# Minibinder design against Pseudomonas syringae DsbA

The binder covered a surface of loops and adjoining helices, rich in aromatic side chains, on the thiol:disulfide interchange protein DsbA from Pseudomonas syringae pv. tomato. All structures and binding outcomes here were computed, and none was checked by experiment.

Target sequence: AEPIESGKQYVELTSAVPVAVPGKIEVIELFWYGCPHCYAFEPTINPWVEKLPSDVNFVRIPAMFGGPWDAHGQLFITLDTMGVEHKVHAAVFEAIQKGGKRLTDKNDMADFVATQGVNKDDFLKTFDSFAVKGKIAQYKELAKKYEVTGVPTMIVNGKYRFDLGSAGGPEKTLQVADQLIDKERAAAKAAK

Starting minibinder, 64 residues: MITLEELFDEEEAEEVRRNFKIYKKMRAKGIDRDSAVSFVLFDLDVDPEQAKVAEEYYEEREEQ

Predicted starting complex, target first:
């Protein structure tokens, strides 16, 4: 793979953001269920995520820039809090991107996730919970710290940001991620 | 140059024009063009050519 440089394929964040799990290299995808580029990225990123080594903590975070972004962000956070988002992730994307569903109303969301085997009443209770509200606030703050202006956006170890455009496409985006993971792994080893 | 009126019915074209205000707010917050366009067109169920024409409409007006 072509060597990467700061200011070319990726940028360094103004200030490093602490990772959630000390001792692991953090990789974040900021996304939106309604984003066509995010949807097109799914066939590429999902197999890559499945093959990540155990020293990497991969996290999806919804970008919430207002309106339908916030509704879909809360949908994601609710399903993730229930521990089931990974099971229905593809179905939610497909419903929105190809199935003609908006999924911006809480009750429409509950009806849809019920078709996917998620308990409707549990979904509604979790959707309105303090846990979900707290995560919404946390993720909005993180997006500001990551200086995110669009999706999909990748963040490595709270230090490096890149996207499909800067990296040169879906496959090259993951090559950039791999090189930054290796860089951070080497840096962690040297610091011991 | 294809206009909004060539690809959208009158009600849809008017909604695209009204959404410029929302588009500008997002751009002022630093949101990139593709993301801002995707946001304001979400409810219109546009095809790719409609999306491109709307994007060109917003970019032209943003530059003015």
């Amino acid at each position: 793979a072509e060597p990467i440089e700061s200011g070319k394929q990726y940028v360094e964040l103004t200030s490093a953001v602490p990772v959630a799990v000390p001792g692991k290299i953090e990789v974040i995808e900021l996304f939106w269920y309604g984003c066509p580029h995010c949807y097109a990225f799914e066939p590429t990123i999902n197999p890559w995520v499945e093959k990540l080594p155990s020293d990497v903590n991969f996290v999806r975070i919804p970008a919430m820039f207002g309106g339908p972004w916030d509704a879909h962000g809360q949908l994601f956070i609710t399903l993730d809090t229930m521990g089931v988002e990974h099971k229905v992730h593809a179905a939610v994307f497909e419903a929105i991107q190809k199935g003609g569903k908006r999924l911006t109303d809480k009750n429409d969301m509950a009806d849809f996730v019920a078709t996917q085997g998620v308990n409707k009443d549990d979904f509604l209770k979790t959707f309105d919970s303090f846990a979900v509200k707290g995560k919404i606030a946390q993720y909005k703050e993180l997006a500001k710290k990551y200086e995110v202006t669009g999706v999909p956006t990748m963040i490595v170890n709270g230090k490096y940001r890149f996207d499909l455009g800067s990296a040169g496409g879906p496959e090259k985006t993951l090559q950039v991620a791999d090189q930054l993971i290796d860089k951070e792994r080497a840096a962690a080893k040297a610091a011991k | 140059m294809i206009t909004l009126e060539e690809l959208f019915d009158e009600e849809e074209a008017e909604e695209v024009r009204r959404n410029f205000k929302i588009y500008k707010k997002m751009r002022a917050k630093g949101i990139d063009r593709d993301s801002a366009v995707s946001f304001v067109l979400f409810d219109l169920d546009v095809d790719p050519e409609q999306a491109k024409v709307a994007e060109e409409y917003y970019e032209e007006r943003e530059e003015q």

The starting binder docked through its second helix and the preceding loop. From the loop, Ile31 lay against target Phe65, and Asp32 shared a backbone hydrogen bond with target Thr149. From the helix, Ser35 hydrogen-bonded to the backbone of target Val151, Phe39 rested on target Trp69, and Phe42 sat among target Trp32, Gly34, Pro68, His72, Ile96 and Arg102. Each binder mutant was made from, and compared with, the current lead, meaning the best design up to that point.

1. The mutation p.Ala51Phe enlarged a third-helix residue that had no stable contact with the target. Predicted affinity was lower, and the starting design remained the current lead. The mutant could not be placed reliably on DsbA, so its contacts offered no explanation.

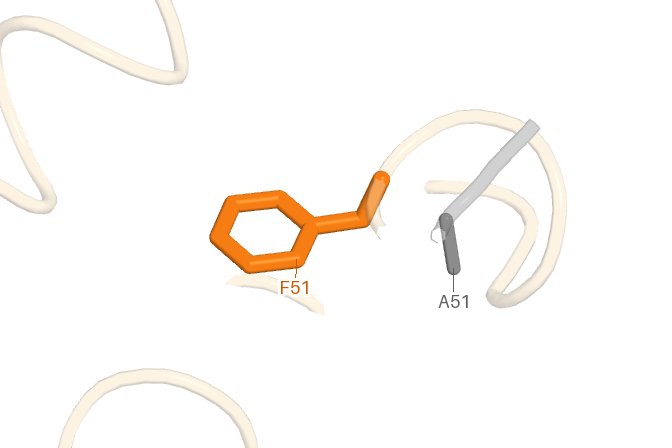
The site of p.Ala51Phe, with the old binder overlaid on the new pose, the old side chain gray and the new one orange; target residues, blue in close-ups, are too distant to appear. In every panel, a dashed line is a polar contact in that particular model; the text goes by what most predictions agree on, which may be fewer bonds.

2. In the second helix, p.Phe39Asn replaced a ring that lay across target Gly66, Gly67, Pro68 and Trp69. This mutant was predicted to bind more tightly and became the current lead. Asn39 kept contact with target Trp69 and hydrogen-bonded to it, suggesting that a polar partner for the indole mattered more than broad hydrophobic cover. Binder Ser38 also settled against target Trp32, while binder Ser35 lost its bond to target Val151.

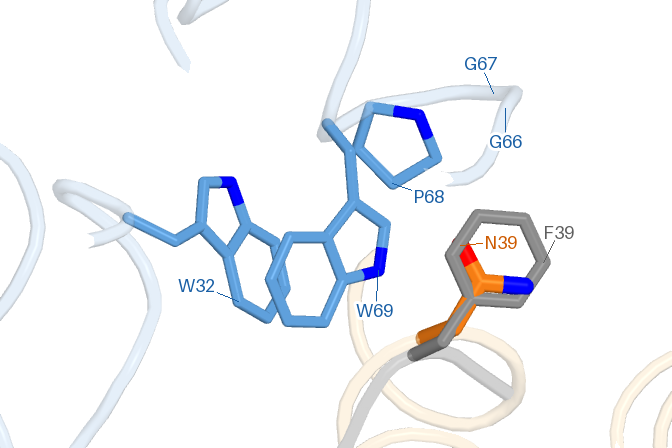
The site of p.Phe39Asn, with target Trp32 and Gly66 through Trp69.

3. The mutations p.Asp32Ser, p.Asn39Tyr and p.Asp45Lys changed the hydrogen-bond partners of target Thr149 and Trp69, and a loop residue that grazed target Arg102. Predicted affinity was lower, so none was kept. Ser32 retained the backbone bond and added another to target Thr149, Lys45 bonded to the backbone of target Gly100, and binder Ser35 regained its bond to target Val151. Tyr39 leaned on target Pro68 and Trp69 without a hydrogen bond, a plausible cost that this mutant did not isolate.

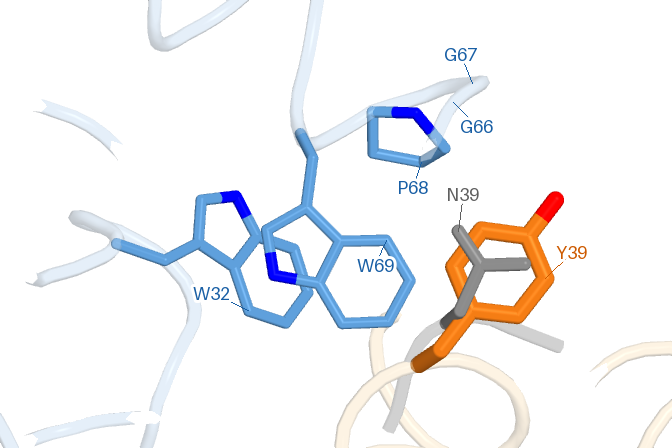
A view of p.Asn39Tyr beside target Trp32 and Gly66 through Trp69.

4. Here p.Asn39Tyr again replaced the partner of target Trp69, alongside p.Thr3Lys, p.Phe20Tyr and p.Leu44Met at positions lacking steady contacts. The mutant was predicted to bind more weakly and was dropped. Tyr39 covered target Gly67, Pro68 and Trp69, while Met44 only brushed target Arg102. Both tyrosine mutants had lost the hydrogen bond to target Trp69, which strengthened the inference that it mattered.

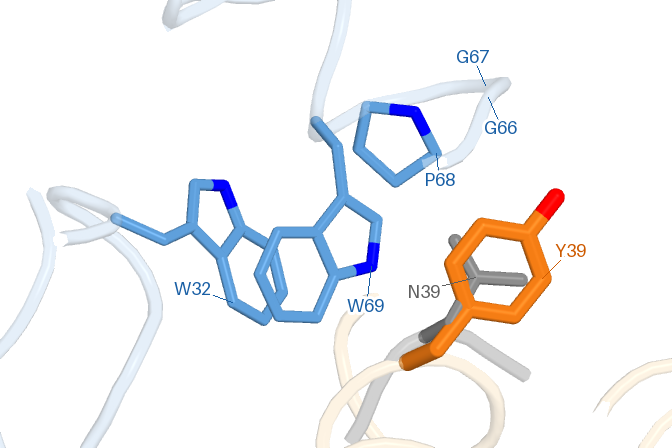
The mutation p.Asn39Tyr, drawn with target Trp32, Gly66, Gly67, Pro68 and Trp69.

5. This mutant combined p.Gly30Thr, at a loop residue skimming target Thr149, p.Ser38Ile, at a helix residue resting on target Trp32, and p.Leu44Trp, at a position without steady contact. Predicted affinity was far lower, and the current lead stood. No reliable binding mode emerged. Isoleucine may have crowded the target surface, or the loop may have needed glycine's flexibility, but the mutations were not tested separately.

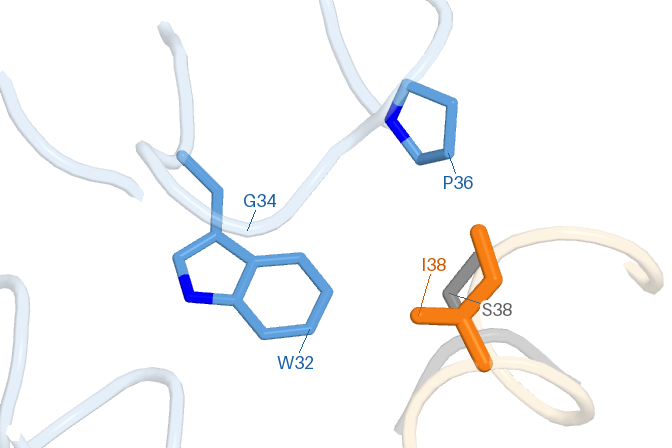
The site of p.Ser38Ile, with target Trp32, Gly34 and Pro36.

6. Two first-helix mutations, p.Met26Phe and p.Lys29Arg, came with p.Asp9Ser and p.Ala51Phe. Of the old residues, only Met26 reached the target, lightly touching its Phe65 and Trp69. Predicted affinity was higher, and all four were carried forward. Phe26 packed against both target rings, and Arg29 hydrogen-bonded to the backbone of target Phe65. Binder Asp34 and Asp43 met target His37 and Pro68, respectively, and binder Ser35 recovered its bond to target Val151. Binder Ser38 and Phe42 eased away from target Trp32 and Ile96. Aromatic packing and arginine's long reach probably helped, although neither was isolated. Phe51, unfavorable alone in mutant 1, was tolerated here and stayed off the interface.

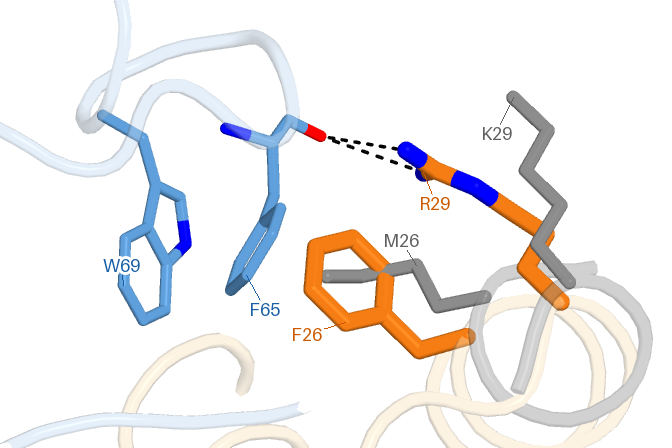
The mutations p.Met26Phe and p.Lys29Arg, with target Phe65 and Trp69.

7. The mutations p.Pro48Ala, p.Glu55Leu and p.Tyr58Phe altered third-helix residues that made no lasting contact with DsbA. The mutant was predicted to bind more tightly and took over as the current lead. The new residues also stayed off the target, and binder Asp32 came near the like-charged target Asp163. These contacts did not explain the gain; a better-supported binder fold was one possibility.

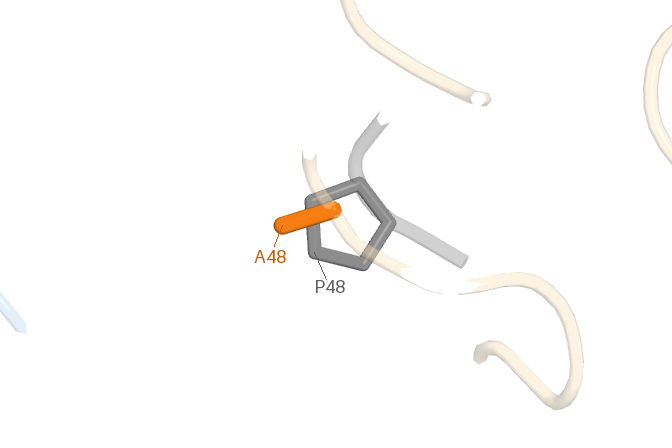
The site of p.Pro48Ala, with no target residue near enough to draw.

8. This mutant carried p.Phe26Leu, p.Ser38Ala, p.Asn39Gln and p.Val46Ala. Phe26 had lain against target Phe65 and Trp69, Ser38 had grazed target Trp32, Cys35 and Pro36, Asn39 had bonded to target Trp69, and Val46 had no steady partner. Predicted affinity was about the same, and the current lead was retained. Leu26 lost the aromatic contacts, whereas Gln39 preserved the hydrogen bond and reached target Pro68. Either amide appeared to suit position 39, though gains and losses might have cancelled.

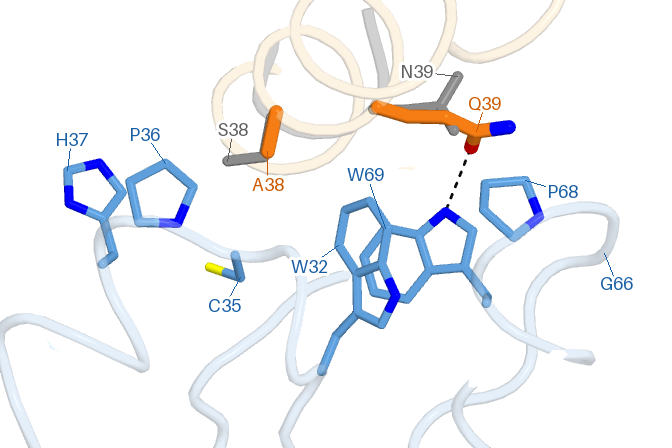
The mutations p.Asn39Gln and p.Ser38Ala, with target residues including Trp32, Pro36, Pro68 and Trp69.

9. The mutations p.Phe26Leu, p.Ser38Ala and p.Asn39Gln recurred at the same contact positions, now with p.Arg61Lys at a third-helix residue off the interface. Again predicted affinity hardly changed, and nothing was adopted. Leu26 made no stable contact, Ala38 brushed target Trp32 and Pro36, and Gln39 bonded to target Trp69, consistent with glutamine standing in for asparagine.

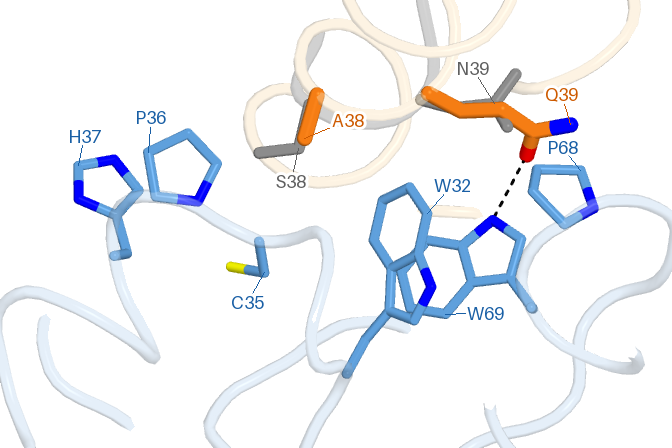
A view of p.Asn39Gln and p.Ser38Ala beside target Trp32, Cys35, Pro36, His37, Pro68 and Trp69.

10. The mutations p.Ile31Met, p.Asp32His, p.Ser35Thr and p.Phe42Asp came together. The first three replaced partners of target Phe65, Thr149 and Val151, and the last replaced the ring among target Trp32, Pro68, His72, Arg102 and Thr104. This mutant was predicted to bind far more weakly and was discarded. It had no dependable docked position. Putting a carboxylate into a largely aromatic pocket was probably costly, but the other mutations may have contributed.

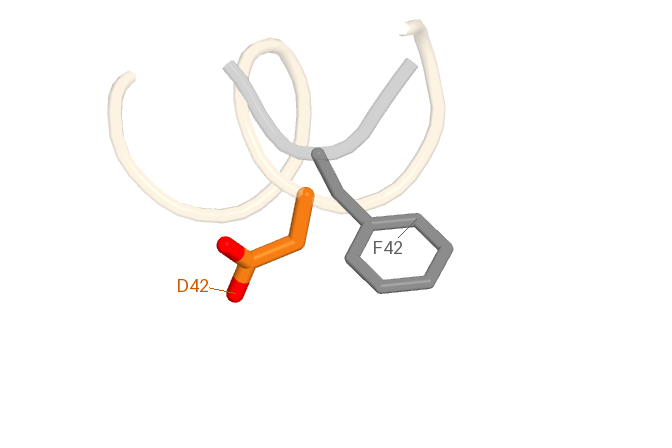
The site of p.Phe42Asp, with the old binder overlaid on the new pose and no target residue near enough to draw.

11. The mutation p.Ser38Ala removed a hydroxyl from a residue lightly touching target Trp32, Cys35 and Pro36, while p.Lys24Leu and p.Lys52Glu changed helical positions off the interface. Predicted affinity was slightly higher, making this the current lead. Ala38 still grazed target Trp32 and Pro36, and binder Asp34 gained a hydrogen bond to target His37. That bond or alanine's preference for helices might have supplied the small gain, which could not be assigned to one mutation.

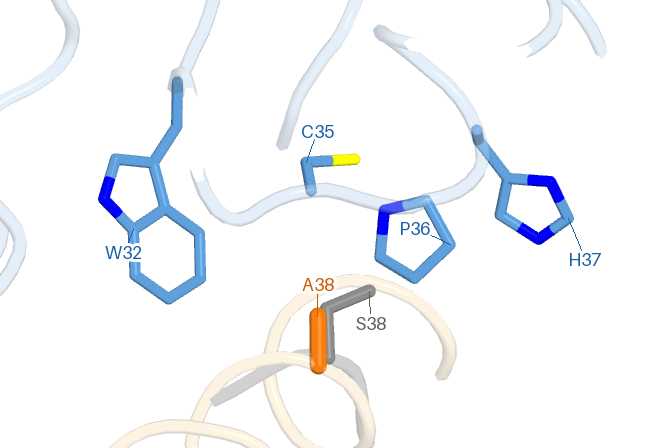
The site of p.Ser38Ala, with target Trp32, Cys35, Pro36 and His37.

12. In this mutant, p.Asp43Tyr replaced a second-helix residue resting on target Pro68, and p.Ala28Arg and p.Asp45Lys changed residues without steady contacts. Predicted affinity was essentially unchanged, so the current lead stayed. Tyr43 touched target Pro68 and Arg102, but binder Asp34 lost its bond to target His37, perhaps offsetting the added packing.

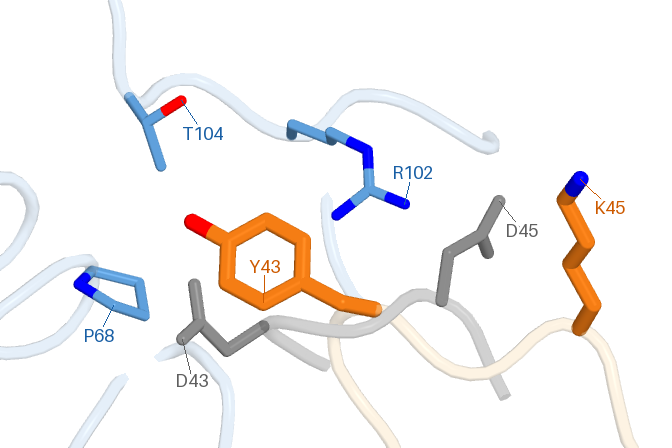
The mutations p.Asp43Tyr and p.Asp45Lys, with target Pro68, Arg102 and Thr104.

13. The mutation p.Asp43Tyr again replaced the neighbor of target Pro68, this time with p.Ile2Val and p.Thr3Lys in the noncontacting N-terminal loop. The mutant was predicted to bind more weakly and was not kept. Tyr43 lay against target Gly67 and Pro68, and its backbone bonded to target Arg102, while Val2 and Lys3 stayed clear of DsbA. The contacts did not account for the decline.

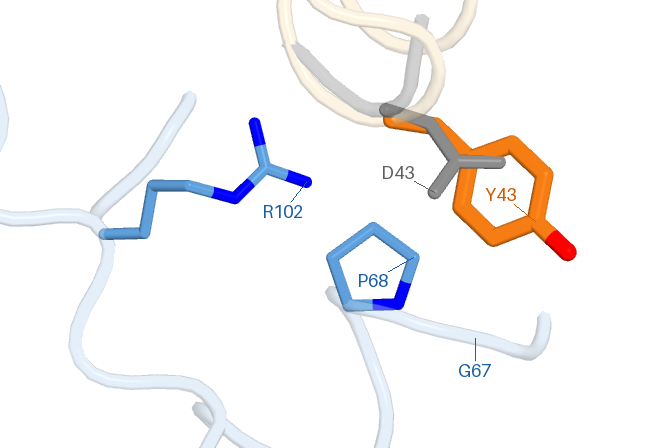
A view of p.Asp43Tyr beside target Gly67, Pro68 and Arg102.

14. On its own, p.Asp32Ser changed the loop residue whose backbone paired with target Thr149. Predicted affinity stayed about level, and the mutation was not adopted. Ser32 kept that bond, and binder Phe42 regained contact with target Ile96. The side chain probably mattered little because the bond ran between backbones, which also made p.Asp32Ser a less likely cause of the decline in mutant 3.

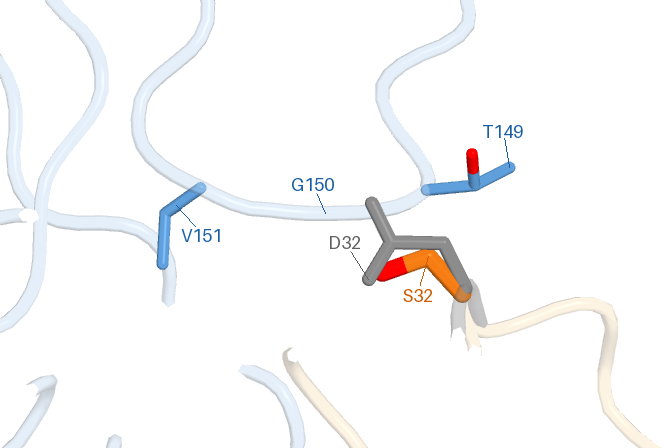
The site of p.Asp32Ser, with target Thr149, Gly150 and Val151.

The best design overall was mutant 11, which also carried the mutations of mutants 2, 6 and 7. Its predicted affinity was far higher than that of the starting design, and its interface was modelled with moderate confidence.

Final sequence: MITLEELFSEEEAEEVRRNFKIYLKFRARGIDRDSAVANVLFDLDVDAEQFEVALEYFEEREEQ

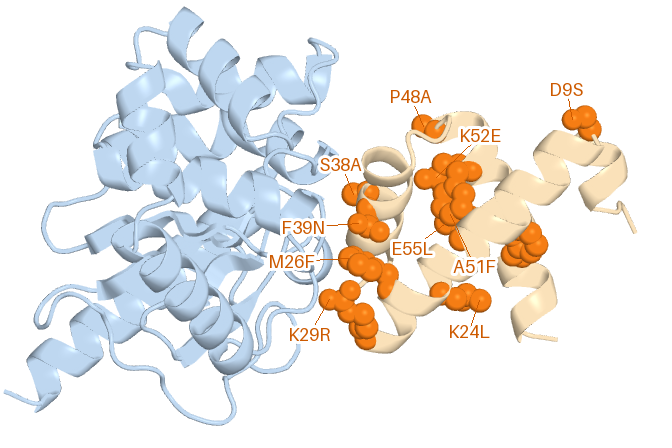
The whole final complex, with the target pale blue, the binder pale orange and side chains that differ from the start as orange spheres.

The predictions favored a binder with an amide at position 39 to hydrogen-bond to target Trp69, and with Phe42 retained among target Trp32, Pro68 and His72. Binder Phe26, Arg29 and Ile31 covered the region around target Phe65, although leucine at 26 was tolerated in combination. Polar anchors came from binder Asp34 to target His37, binder Ser35 to target Val151, and the backbone of binder position 32, either aspartate or serine, to target Thr149. Binder position 38 suited a small side chain such as alanine or serine. The predictions argued against aromatic rings at binder position 39 and, less certainly because other mutations accompanied them, against bulk at 38 and a negative charge at 42.